Q: The target is a bacterial ABC transporter, or possibly one domain of it: MRFEKFAPQALALVVFCCTSMTGNAQQDDSPLAGTGITPNVIGFDDSASIDSETGEVRDPLMRLNRAVFAFNDVSYRYAIIPAARVYQRGIPAPVRTSVGNFFDNIKTPISFANHLLQVKPREAGVDVARFLINSTIGLAGLFDPATSMFDMERDETGLSETLMQYGAGHGTYIVLPFIGPSNVRDGSAMFVDGLLNPLAYVLDNPESAVVRVFDNFQEFAPQAEGYLTMRAESEDLYIFMRNLHLQGVQRDAAYQ

The starting minibinder is: GFEEEFEKYYDRLMAGEDKDETFEEFLKMFDDYMHKTDDGEERMMYYHYFGLFLHSFIQLILHQ

Co-folded model of the target and the binder:
Amino acid sequence: MRFEKFAPQALALVVFCCTSMTGNAQQDDSPLAGTGITPNVIGFDDSASIDSETGEVRDPLMRLNRAVFAFNDVSYRYAIIPAARVYQRGIPAPVRTSVGNFFDNIKTPISFANHLLQVKPREAGVDVARFLINSTIGLAGLFDPATSMFDMERDETGLSETLMQYGAGHGTYIVLPFIGPSNVRDGSAMFVDGLLNPLAYVLDNPESAVVRVFDNFQEFAPQAEGYLTMRAESEDLYIFMRNLHLQGVQRDAAYQ
Amino acid sequence: GFEEEFEKYYDRLMAGEDKDETFEEFLKMFDDYMHKTDDGEERMMYYHYFGLFLHSFIQLILHQ
């Protein structure tokens, strides 16, 4: 009933989100060793996150980024997070885990291709082993016996990591619709990795787009309350999220 | 209602005064209307107008 009345507009938003999203936020809170890591706001190298004239974090698209961030905040608070709560309340946790496992398994070719491009044959071999185990014993990927029975942890990688290994800097900070903090490298890599997603070739549009957006949604759903918590605790959530992203990018560059 | 408030902020935005302040005030007004209603059709309508306002704001920024 409610879906029929909103289907055209909801479909347009879903298609836009799908074309913008192919993966998760790529930032981790790893400890820093200091080798080549540029301090948070000071001492950036070729990636130039500090404006040399003002000493502030470089954000040349800040007005645009704040506008897109506001769109994302509205979309999260009034649509995506309420939907995530309904999903988590209406669907038992084991089923939600199986849905996640299925999508993780079907996306393994992306990690495999990128591990080969990174010249990491051991990790690529683990990707193959995980795919074979989870597709057969794991009943088409609904379960993850590769991890639980064989202790083979998933090592997800993508084109962002590949480009970073070959020396590509992250580029300009940009907030992507629905995805949030990103940069030119990661945004472009996400789009290209999306072209490697097998779901784009197994399903016709618009079914492929809907399923891929659902994948991103179910992956985000457990993190929904974390966003609200950060929003409640931050004086300026935009600045907080931007600086967190840039610190993560600098940390990742140091560990490549 | 909402349509009248939208036109007020839109006209103010197009007049070229303090675009950032206008956008922030529009966000506050939009947030108030979204909290006042549980009707999904009204929320979708408000969200559509938000998209139009955002589009106009971004166009003005890019043409500066």

A: Every structure and binding effect discussed here is a computer prediction, not a measurement.

Q: Does D20G in the binder leave binding intact?

A: No, it severely impairs predicted binding. Asp20, in the binder's second helix, forms a salt bridge with the target's Arg63, and with glycine there is no reliable model of the complex. Glycine removes the charge and tends to loosen helices, and either effect could contribute.

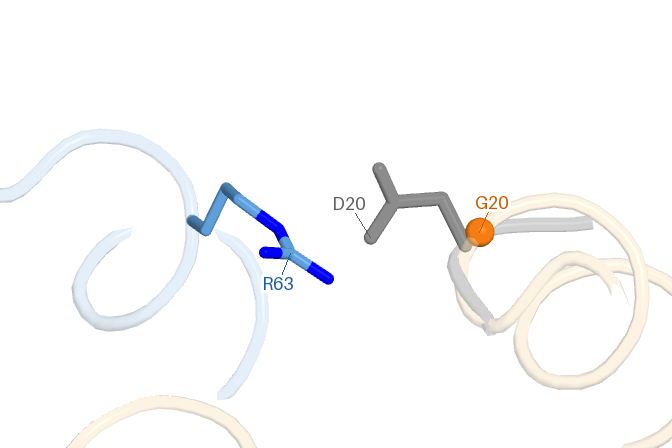
D20G laid onto the earlier pose near the target's Arg63, with the old residue gray, the new one orange and the target's blue. Throughout, dashed lines are the polar contacts of just the one model drawn; the discussion ignores those that don't recur across predictions.

Q: Is F57Y tolerated without loss of affinity?

A: Yes, and predicted affinity even improves greatly, making this the best design so far. In the binder's third helix, Phe57 and Tyr57 both rest against the target's Ala67. Elsewhere, binder His35 stops packing against target Tyr78, and binder Lys19 comes near the similarly charged target Arg63. Tyrosine keeps the ring and adds a hydroxyl, but these contacts don't explain the gain.

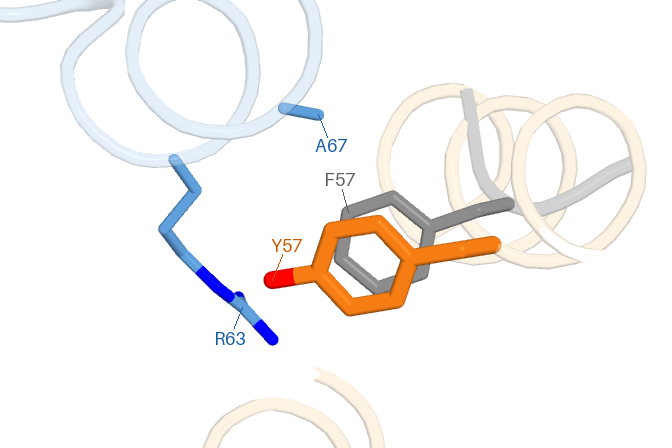
F57Y with the target's Arg63 and Ala67.

Q: With Tyr57 carried forward, what does Y47F do to binding?

A: Nothing notable; computed binding holds steady, and Tyr47 stays. This third-helix tyrosine lies against the target's Val74 and hydrogen-bonds to its Ser75, whereas phenylalanine packs against both. The binder shifts, its Asp31 and Arg43 gain contacts with target Tyr78, and its Lys19 leaves target Arg63. Those changes may offset the missing hydrogen bond.

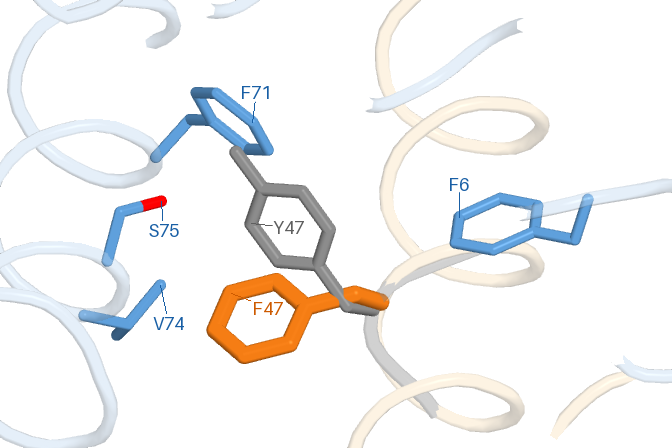
Y47F with the target's Phe71, Val74 and Ser75, the old binder laid onto the new pose.

Q: How does the D31W variant bind compared with the best design so far?

A: It is predicted to bind far more weakly. Asp31, in the binder's second helix, makes a salt bridge to the target's Arg77 and a hydrogen bond to its Tyr78. The tryptophan variant cannot be placed on the target with any certainty, probably because a bulky, neutral ring cannot stand in for the carboxylate.

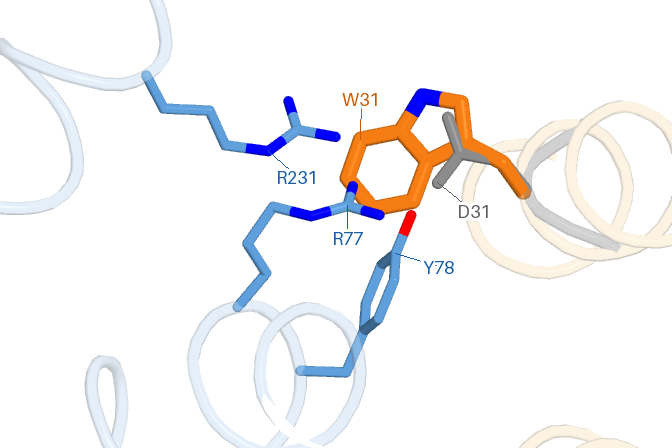
D31W laid onto the earlier pose, with the target's Arg77, Tyr78 and Arg231.

Q: What's the binding verdict on G51L?

A: Favorable: stronger predicted binding, so this becomes the best design so far. Gly51, in the binder's third helix, has no consistent contact with the target, while leucine reaches the target's Phe71. The pose shifts, and binder Ile61 also meets target Leu64. The likely benefit is extra nonpolar surface buried against the aromatic ring, perhaps along with a steadier helix.

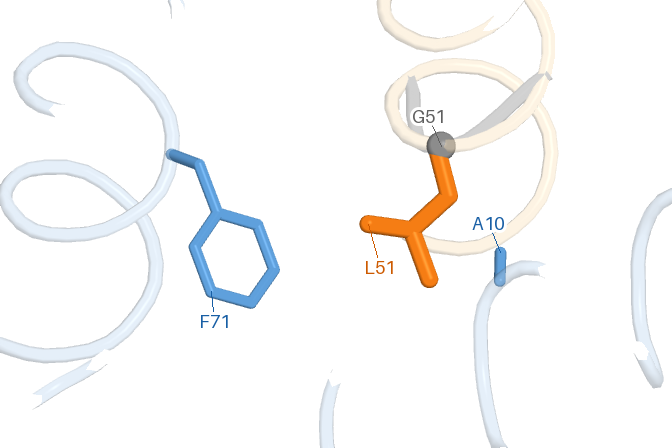
G51L with the target's Ala10 and Phe71, the old binder laid onto the new pose.

Q: Building on Tyr57 and Leu51, does F50L leave binding intact?

A: No, modelled binding suffers badly. Phe50, in the binder's third helix, spans the target's Phe71 and Val74, but leucine reaches only Val74. Binder Phe23 also loses touch with target Ala70. Being hydrophobic seems insufficient here without the reach and flat face of the ring.

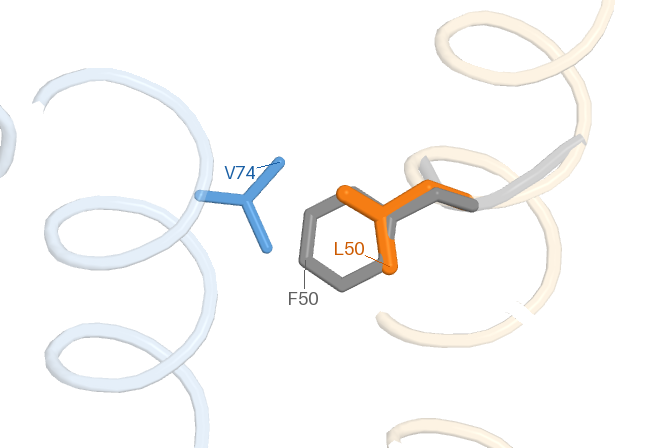
F50L with the target's Val74, the old binder laid onto the new pose.

Q: Is L51E tolerated without loss of affinity?

A: No, predicted affinity drops, so Leu51 stays. Glutamate gives up leucine's contact with the target's Phe71 and finds no lasting replacement, while binder Ile61 parts from target Leu64. Both contacts arrived with leucine, which suggests that this position rewards nonpolar packing and not simply a larger residue than glycine.

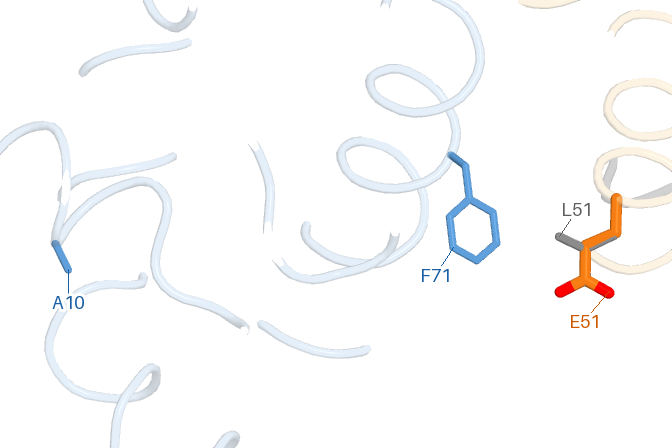
L51E with the target's Ala10 and Phe71.

Q: What does L54Y do to binding?

A: It weakens predicted binding. At this third-helix position, leucine and tyrosine both sit against the target's Ala67 and Phe71. The losses come elsewhere: binder Leu27 leaves target Ala70, and binder Ile58 leaves target Leu64 and Ala67. The larger side chain may prop the two surfaces apart.

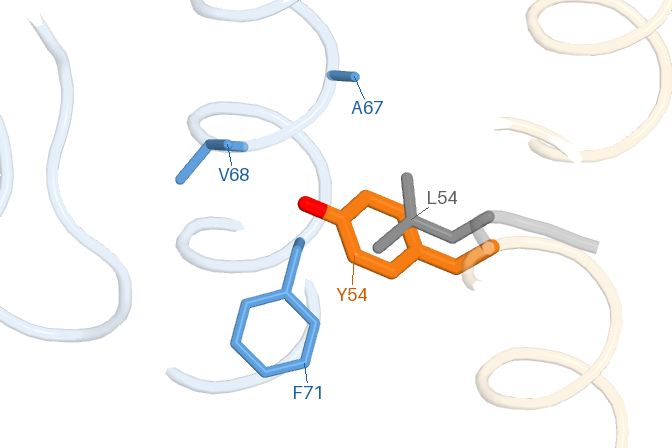
L54Y with the target's Ala67, Val68 and Phe71.

Q: Describe how the F30P variant binds compared with the best design so far.

A: It is expected to bind much more weakly. Phe30, in the binder's second helix, leans on the target's Val74 and Tyr78, and with proline no trustworthy bound arrangement emerges. Proline lacks the backbone hydrogen that a helix uses for bonding, so it probably distorts this stretch of the interface.

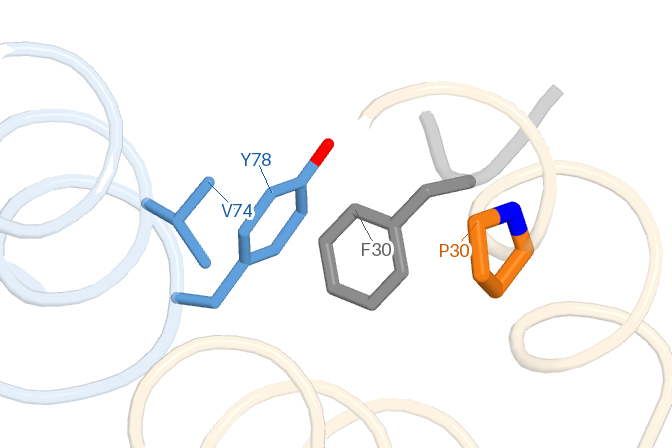
F30P laid onto the earlier pose, with the target's Val74 and Tyr78.

Q: What's the binding verdict on H35F?

A: Unfavorable: weaker computed binding. At this step His35, in the binder's second helix, only grazes the target's Arg77 and Tyr78, and phenylalanine just brushes Tyr78. Such faint contacts explain little. Histidine does hydrogen-bond to that tyrosine in the starting design, so its polar character may matter.

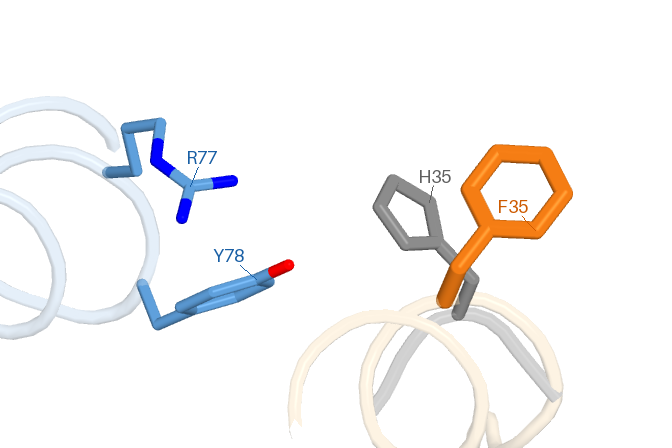
H35F with the target's Arg77 and Tyr78.

Q: Does L27F leave binding intact?

A: No, it sharply impairs predicted binding. Leu27, in the binder's second helix, fits against the target's Ala70, whereas the phenylalanine variant has no dependable position on the target. A small alanine lets a partner helix come close, plausibly leaving too little room for a rigid ring.

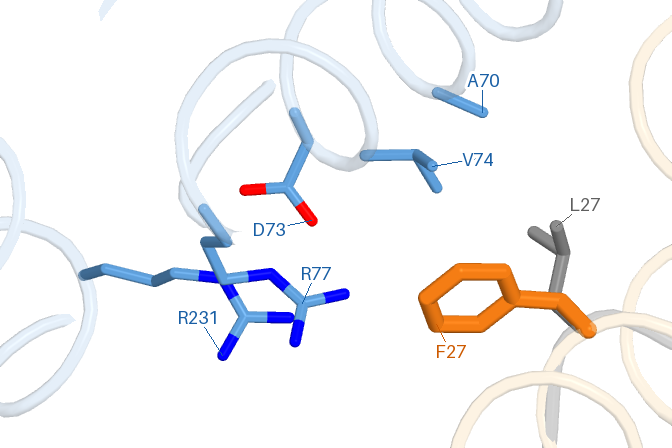
L27F laid onto the earlier pose, with the target's Ala70, Asp73, Val74 and Arg77.

Q: Is D31L tolerated without loss of affinity?

A: No, the predicted loss is large. Binder Asp31 bonds with the target's Arg77 and Tyr78, and leucine leaves the structure of the complex uncertain. Leucine is much closer to aspartate in size than tryptophan is, yet both substitutions fare poorly. That points to the missing charge and hydrogen bonding more than to bulk.

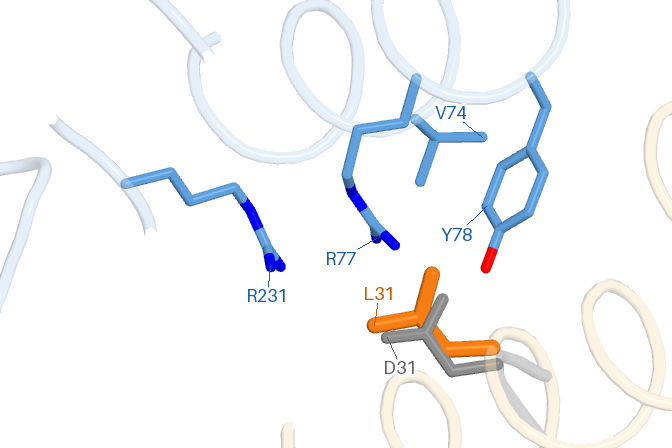
D31L laid onto the earlier pose, with the target's Val74, Arg77, Tyr78 and Arg231.

Q: What does I58P do to binding?

A: It greatly weakens modelled binding. Ile58, in the binder's third helix, contacts the target's Leu64 and Ala67, while proline contacts its Arg63 and Leu64. Contacts rearrange widely: some form, but binder Tyr57 loses target Ala67, binder Phe23 trades target Ala70 for Arg66, and binder Tyr47 loses its hydrogen bond to target Ser75. A distorted helix could account for such distant effects.

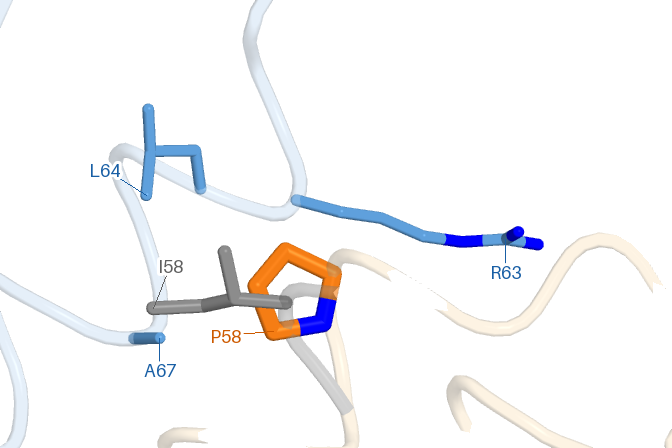
I58P with the target's Arg63, Leu64 and Ala67, the old binder laid onto the new pose.

Q: What's the binding verdict on K19I?

A: Favorable: predicted binding is stronger, and this is now the best design so far. Lys19, in the binder's second helix, puts a positive charge near the target's positive Arg63. Isoleucine makes only glancing contact with that arginine, and binder Ile61 loses its contact with target Leu64. Relief of repulsion is therefore a likelier explanation than added packing.

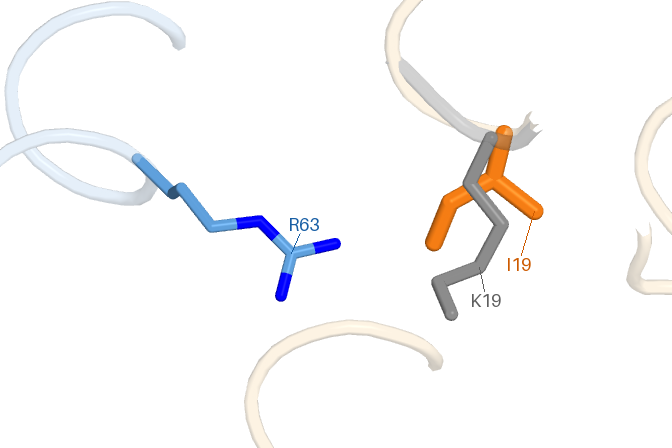
K19I with the target's Arg63.

Q: With Ile19 kept, how does the F30L variant bind compared with the best design so far?

A: It is predicted to bind about equally well, so Phe30 stays. Leucine holds on to the target's Val74 but not its Tyr78. Meanwhile binder His35 settles against target Tyr78 and binder Tyr47 against target Ser75, while binder Phe23 leaves target Ala67. Taken with the proline step, this suggests that a helix-friendly nonpolar residue matters more here than the ring itself.

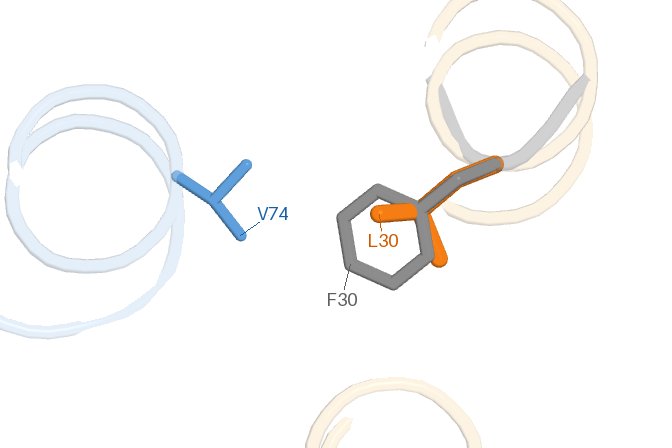
F30L with the target's Val74, the old binder laid onto the new pose.

Q: Which design ranks best overall?

A: The one carrying K19I, G51L and F57Y. It is predicted to bind far better than the start, with a confidently modelled interface. Its sequence is: GFEEEFEKYYDRLMAGEDIDETFEEFLKMFDDYMHKTDDGEERMMYYHYFLLFLHSYIQLILHQ

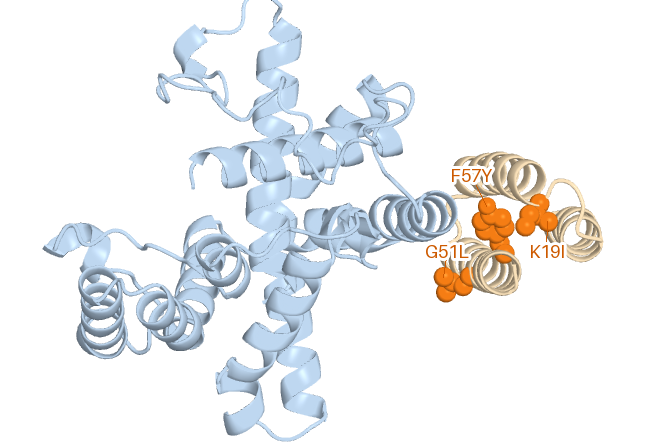
The whole final complex, with the target pale blue, the binder pale orange and the side chains from K19I, G51L and F57Y as orange spheres.

Q: What does this target want from a binder?

A: The predictions favor two helices covering the target's nonpolar helical strip of Leu64, Ala67, Ala70, Phe71 and Val74, with an acidic residue at each end. Binder Asp20 pairs with target Arg63. In the best design, binder Asp31 pairs with target Arg77 and Arg231 and hydrogen-bonds to target Tyr78.

Between those ends, they favor a binder with phenylalanine at 50, tyrosine at 57, leucines at 27, 51 and 54, and isoleucine at 58. Position 30 accepts phenylalanine or leucine, and 47 accepts tyrosine or phenylalanine. At the edges, uncharged isoleucine is preferred to lysine at 19, and histidine to phenylalanine at 35.

They disfavor removing either aspartate, placing a positive charge beside the target's Arg63, putting glutamate at binder position 51, swapping the leucines at 27 or 54 for aromatic rings, and introducing proline into either contacting helix.